The target is an antitermination protein from Gammaproteobacteria.

Target sequence: MENISKILEEWGSWVANDQNAFSQLNNNKDFIPERIKLRKKRTHFNVNIINELMVRLMVHNKEDYQLLINYYVFGKTFAQLAKYDQCSDTYIGKKLKKAEGIIEGMLILSSVN

Starting minibinder: DDFLSSSPASLVRRILDEARRSDDPFERAIELFLRTLRGIRRAERRLAAEGGSSPGAASALRFLRRFLSRITATFIAYLAEFLEEERRRRR

Folding the sequences together gives this model.
């Protein structure tokens, strides 16, 4: 299985490239950094599986869900996220690892069946 | 034809606009979205049961699955921004 962080980077890029969805959210041309949109798809994964896991996370762990989306889809930096949460960059790193672990665990369990 | 009259962004925007009227906009948005998903998945199951031997049903099924993927991703992204806006407003 590929590294969960790499899977989420590629998934986030796929989400970010939906031009219609994001032109309506914000008139700011820099809303999503180009580095997010330009990530290459090299991992074999089913986008619909990740979509479903994100929906589960959104229902049960909204802060973890929001952190993952802000980081992987909207490209927020650790400094930006730390400012939002009024905490340290190091603490953001710990929160991100927790959220990734939750998604990875759900992904592993879906593959057992 | 109802699928062609609504884009994922338009439908998600309507869900979020309605949710803003609630005392708990986040929970309401999720409730409305999950209700929408259940309806779409019911239609998907019905088309799949009609069989892949029908070219029309197979084409409609592919469209519906693509629409489901897009509306889910759109909601996931829009809801995160919706929460961020609510967070800034509470300060």
């Amino acid at each position: 299985m590929e590294n969960i962080s790499k899977i989420l980077e590629e998934w986030g890029s796929w989400v970010a490239n939906d031009q219609n969805a994001f032109s309506q959210l914000n008139n700011n041309k820099d809303f999503i950094p180009e580095r997010i949109k330009l990530r290459k798809k090299r991992t074999h994964f089913n986008v619909n599986i990740i979509n479903e896991l994100m929906v589960r996370l959104m229902v049960h762990n909204k802060e973890d869900y929001q952190l993952l989306i802000n980081y992987y889809v909207f490209g927020k930096t650790f400094a930006q996220l730390a400012k939002y949460d009024q905490c340290s960059d190091t603490y953001i790193g710990k929160k991100l690892k927790k959220a990734e672990g939750i998604i990875e665990g759900m992904l592993i369990l879906s593959s057992v069946n | 034809d109802d699928f062609l009259s609504s884009s994922p962004a338009s439908l998600v925007r309507r869900i979020l606009d309605e949710a803003r009227r609630s005392d708990d906009p986040f929970e309401r948005a999720i409730e409305l979205f999950l209700r929408t998903l259940r309806g779409i998945r019911r239609a998907e199951r019905r088309l799949a049961a009609e069989g892949g031997s029908s070219p029309g049903a197979a084409s409609a099924l592919r469209f519906l699955r693509r629409f489901l993927s897009r509306i889910t991703a759109t909601f996931i992204a829009y809801l995160a921004e919706f929460l961020e806006e609510e967070r800034r407003r509470r300060r």

Every structure and effect described here is computed rather than measured, and comes from comparing predicted complexes.

The first design is R41D+L79E+R91E, and its predicted binding is much weaker than that of the starting binder. The binder's R41 forms a salt bridge with target E52, which aspartate cannot keep. On the binder's third helix, L79 rests against target M58 and Y65, whereas glutamate hardly reaches them. R91, at the tail, has little contact to lose. The pose shifts, plausibly because negative charges now face both an acidic residue and a hydrophobic patch.

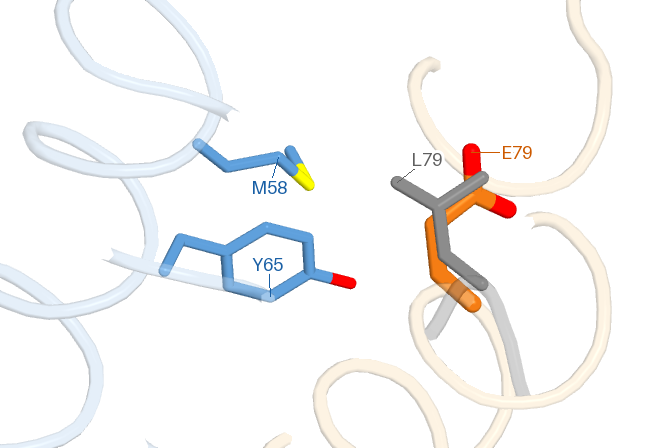
L79E beside target M58 and Y65, with the old side chain in gray, the new one in orange and target residues in blue. Dashes in these pictures mark polar contacts in a single prediction; the discussion ignores those that don't recur across predictions.

T72Q+L79F+A80Q, also made on the starting binder, is expected to reduce affinity sharply. Locally, little looks amiss: the binder's Q72 keeps target N51 and adds a hydrogen bond to E52, F79 still lies on target M58 and Y65, and Q80 gains target N70 and F74. Farther along, however, the binder's E84 loses target Q66 and Y84. These contacts do not clearly explain so large a drop.

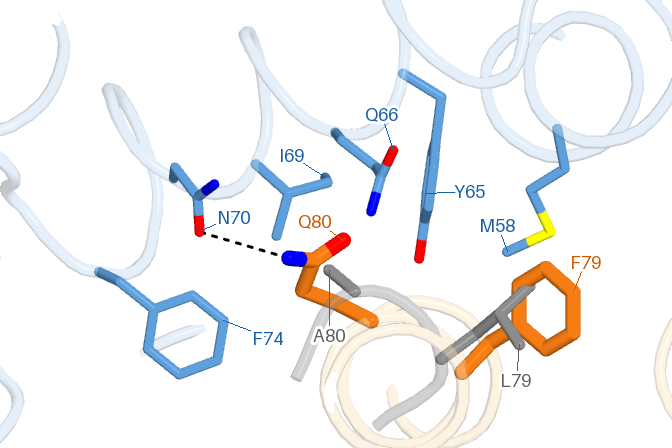
A80Q and L79F with target M58, Y65, Q66, I69, N70 and F74.

With R13L+A77F+E84V, predicted binding is again far weaker. The binder gives up the hydrogen bonds from R13 to target Q24 and from E84 to target Q66. Its position 77, where alanine touches target F22, now extends a ring toward target Q19, V73 and F74, while the neighboring binder Y78 loses target A21. The ring may be too bulky for this spot, though its effect cannot be separated from the others.

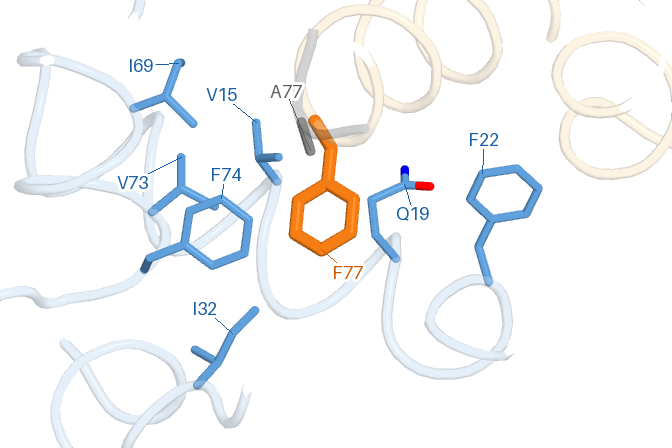
A77F among target residues including Q19, F22, V73 and F74.

R13T+R87L is also expected to lower affinity greatly. On the binder's first helix, threonine only grazes target Q24, which arginine hydrogen bonds. Near the end of the third helix, leucine cannot replace the salt bridge from binder R87 to target D85, and the bond from binder E84 to target Q66 disappears too. Losing the polar links around position 87 is one plausible cause.

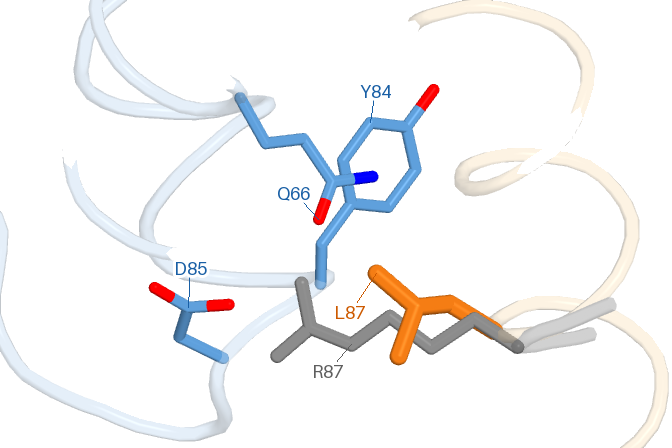
R87L near target Q66, Y84 and D85.

Predicted binding falls steeply for R70Y+I76Q, and the binder can no longer be placed reliably on the target. In the starting complex, binder R70 pairs with target D18, and binder I76 sits among target W11, N51, M54 and I69. Tyrosine removes the charge from that pair, while glutamine brings a polar amide into a largely hydrophobic pocket. Either could be costly.

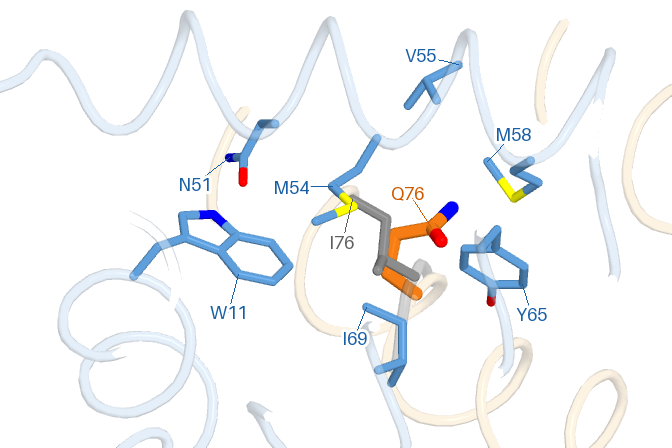
I76Q, laid onto the earlier design's pose, with target W11, N51, M54, V55, M58, Y65 and I69.

Next comes S69F+T72S, which is predicted to bind much more weakly. The binder's S69 hydrogen bonds to target N48 and N51. Phenylalanine keeps a backbone bond to N48 and spreads over target W14, D18 and V47, while binder S72 still touches N51. Meanwhile, binder A73 loses target W14 and V15, and binder I76 loses target M54. The new ring seems to make its contacts at its neighbors' expense.

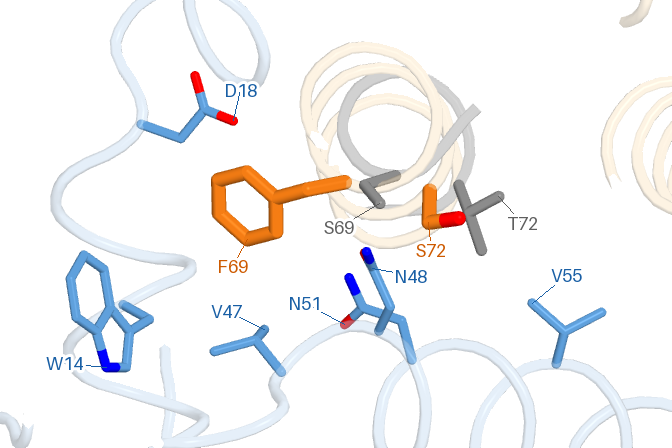
S69F and T72S with target W14, D18, V47, N48, N51 and V55.

R13Q+I76H+Y78D brings a large expected loss of affinity, with no trustworthy binding arrangement to inspect. Besides shortening binder residue 13, it again puts a polar group in the pocket around target W11 and M54. It also removes the binder's Y78, which lies against target A21 and L25 and hydrogen bonds to the A21 backbone. Aspartate is probably a poor substitute on that nonpolar surface.

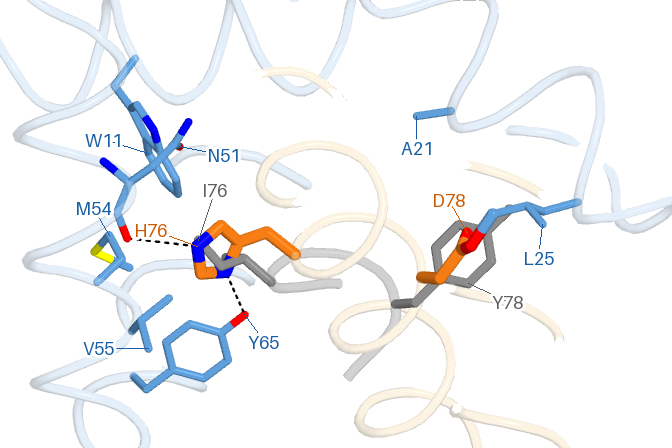
I76H and Y78D with target residues including W11, A21, L25 and M54.

For R70K+T72R+R91Q, predicted binding is far weaker as well. Lysine preserves the charge at binder position 70 but only brushes target D18, so the salt bridge goes. The binder's R72 leaves target N51 for E52 and V55, binder I76 loses target I69, and the tail remains essentially free. Charge alone is apparently no guarantee of a salt bridge, since side chain shape matters too. The starting binder is still the running best.

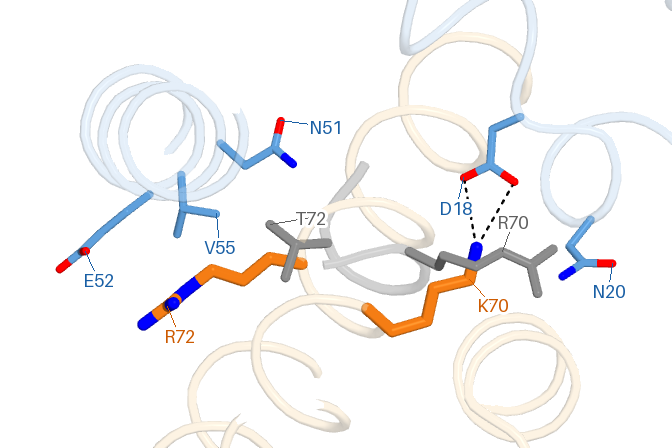
T72R and R70K with target D18, N20, N51, E52 and V55.

F26Y+L79F+A80Q is expected to enhance affinity, and it becomes the running best. On the binder's second helix, Y26 keeps the contact phenylalanine makes with target K62, and its hydroxyl can now hydrogen bond to the target M58 backbone. Binder F79 lies against M58, while Q80 touches target I69 and F74 and bonds to N70.

The same L79F+A80Q pair fares badly alongside T72Q. The contrast suggests that Y26 helps, that Q72 hurts, or both, but it does not show what the shared pair contributes.

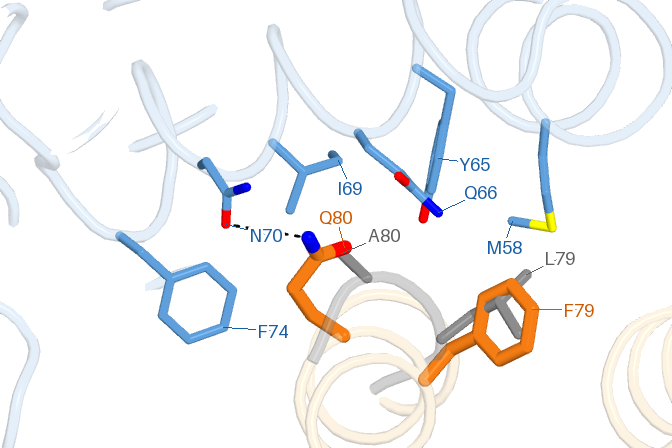
A80Q and L79F beside target M58, Y65, Q66, I69, N70 and F74.

Adding A73L+T74V to this new running best makes predicted binding weaker. The binder's A73 fits against target W14 and D18. Leucine trades W14 for target V15 and N51, and binder V74 gains target A21. One helical turn away, though, binder I76 loses target W11 and I69. A larger residue at 73 may prop the helix away from the pocket, so both substitutions are dropped.

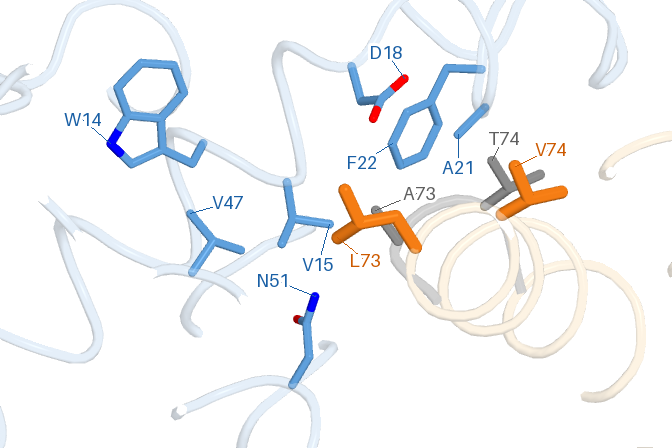
A73L and T74V with target residues including W14, V15, D18, A21 and N51.

R41I+F75K+L83M is expected to cut affinity severely, and its position on the target is too uncertain to read contacts from. Isoleucine cannot form the salt bridge that binder R41 makes with target E52. Lysine puts a charge where binder F75 meets the hydrophobic target M58. Swapping binder L83 for methionine beside target Q66 looks milder chemically, but nothing here isolates it.

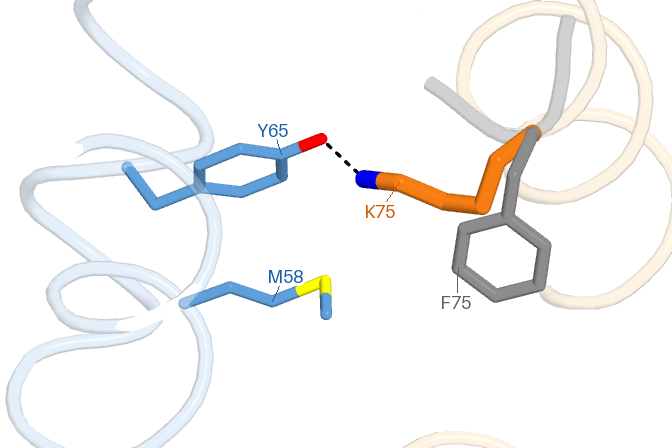
F75K beside target M58 and Y65.

With Y26I+R87I, predicted binding is much weaker than for the running best. Isoleucine at binder position 26 still touches target K62 but has no hydroxyl to offer the target M58 backbone. Binder residue 87 makes only glancing contact before and after. The lost hydrogen bond is the clearest change, which fits a useful role for Y26, although replacing R87 may also matter.

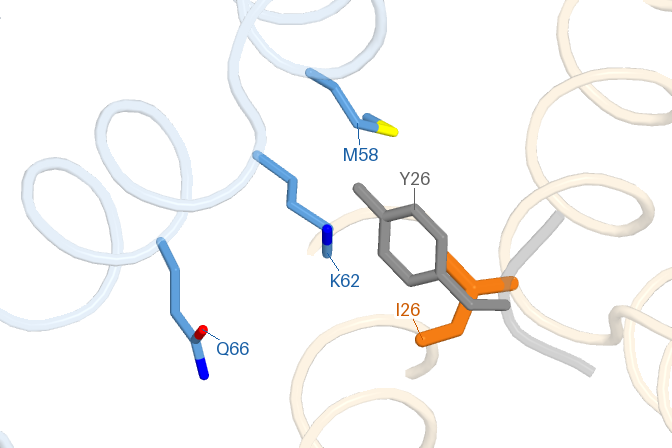
Y26I with target M58, K62 and Q66.

S69N+I76F+E81I gives stronger predicted binding, and all its substitutions are carried forward. In the preceding running best, binder I76 touches target W11 and I69. Phenylalanine keeps these and also reaches target N51, M54, V55 and Y65. Binder I81 finds target F74, where glutamate makes no firm contact, and binder N69 stays against target W14. Fuller hydrophobic packing is a likely explanation, with the credit belonging to the set.

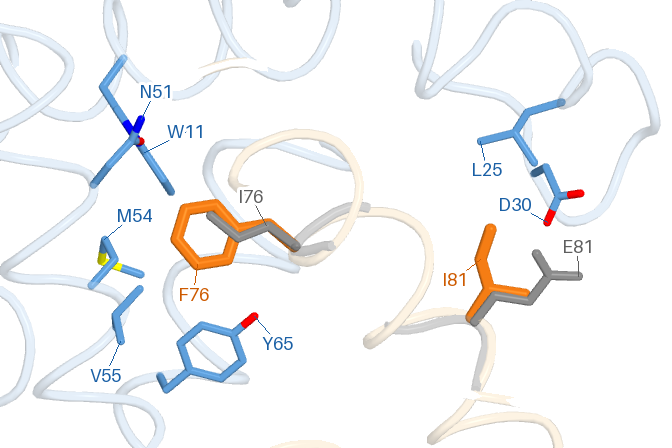
I76F and E81I with target residues including W11, L25, N51, M54, V55 and Y65.

P8D+I30M+F75M is expected to reduce affinity substantially. Binder P8 only skims target N20, and aspartate makes no lasting contact. Binder M30 adds target V59 to the existing M58 contact, but M75 lets go of M58, and binder Y26 loses its bond to that residue's backbone. The surface around target M58 may need the flat ring at binder position 75 more than a flexible chain.

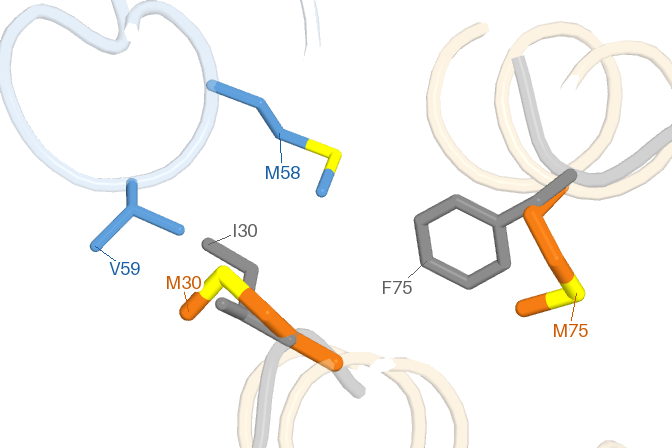
I30M and F75M with target M58 and V59.

Predicted binding is stronger for I30V+A77V, which takes over as the running best. The smaller valine at binder position 30 retains target M58, and the larger one at 77 touches target A21 in place of F22. Around them, binder L34 gains target V59 and binder F76 gains M58, while binder F33 loses target V55. These modest changes in size may let the two helices settle more closely onto the target.

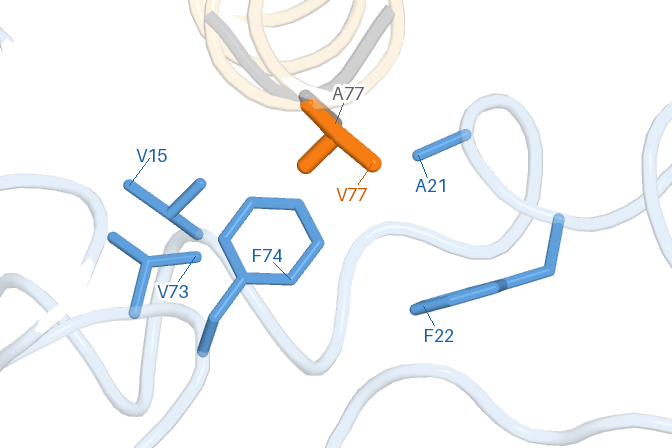
A77V with target V15, A21, F22, V73 and F74.

F76M+E84D leaves expected affinity about the same, so it is not kept. Methionine at binder position 76 holds on to target W11, M54, Y65 and I69 but gives up V15, N51, V55 and M58. Binder D84 gains a hydrogen bond to target Y84, while binder Q80 loses its bond to target N70. Gains and losses may cancel, or the pocket may simply accept either hydrophobic residue.

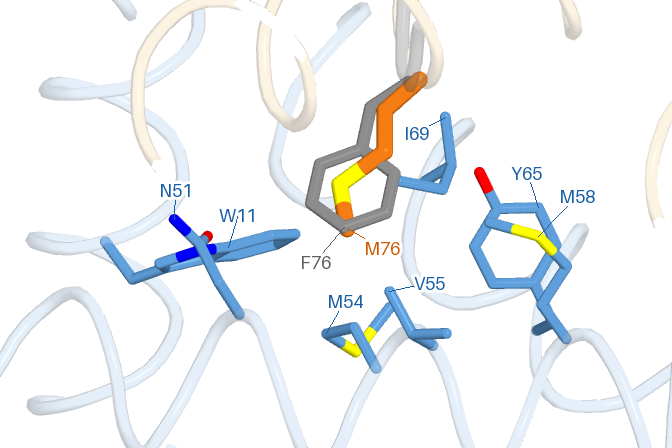
F76M among target W11, N51, M54, V55, M58, Y65 and I69.

R13A+A43E+V77T makes little difference to predicted binding, and the running best stands. Alanine removes the bond from binder R13 to the target Q24 backbone, and binder position 43 stays clear of the target. Binder T77, similar in shape to valine, only grazes target A21 and its surroundings. R13 thus looks dispensable here, hinting that the earlier losses involving it owe more to the accompanying substitutions.

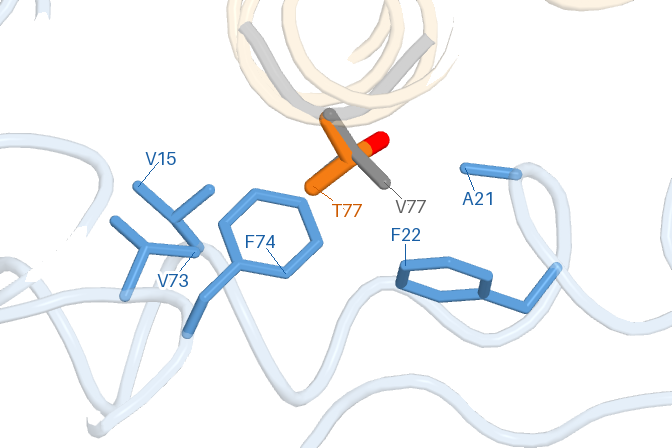
V77T near target V15, A21, F22, V73 and F74.

The best design overall is the one completed by I30V+A77V. It carries F26Y+I30V+S69N+I76F+A77V+L79F+A80Q+E81I, its modelled interface is confident, and it is predicted to bind far more strongly than the starting binder.

Final minibinder: DDFLSSSPASLVRRILDEARRSDDPYERAVELFLRTLRGIRRAERRLAAEGGSSPGAASALRFLRRFLNRITATFFVYFQIFLEEERRRRR

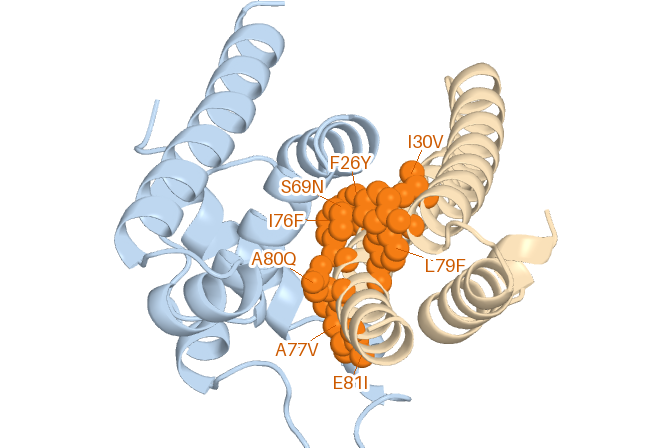
The whole final complex, with the target in pale blue, the binder in pale orange and side chains that differ from the start as orange spheres.

For this target, the predictions favor a hydrophobic center built on the binder's third helix. Position 76 suits a large nonpolar side chain, phenylalanine or methionine, in the pocket lined by target W11, M54, Y65 and I69. Binder F75 and F79 cover target M58, supported by V30 from the second helix. Smaller residues fit where the binder runs close to the target: alanine at 73, threonine at 72, and valine or threonine at 77. Binder Y78 covers target A21 and L25, and I81 meets target F74.

Around that center, the favored designs keep well-placed polar groups: binder Y26 to the target M58 backbone, binder R41 to target E52, binder R70 to target D18, and binder Q80 to target N70. They also retain binder R87, whereas R13 appears optional. The predictions argue against strongly polar or charged residues at binder positions 75, 76 and 79, against bulky ones at 69, 72, 73 and 77, and against breaking the salt bridges at 41 and 70. Because every substitution is tested in combination, these preferences remain inferences.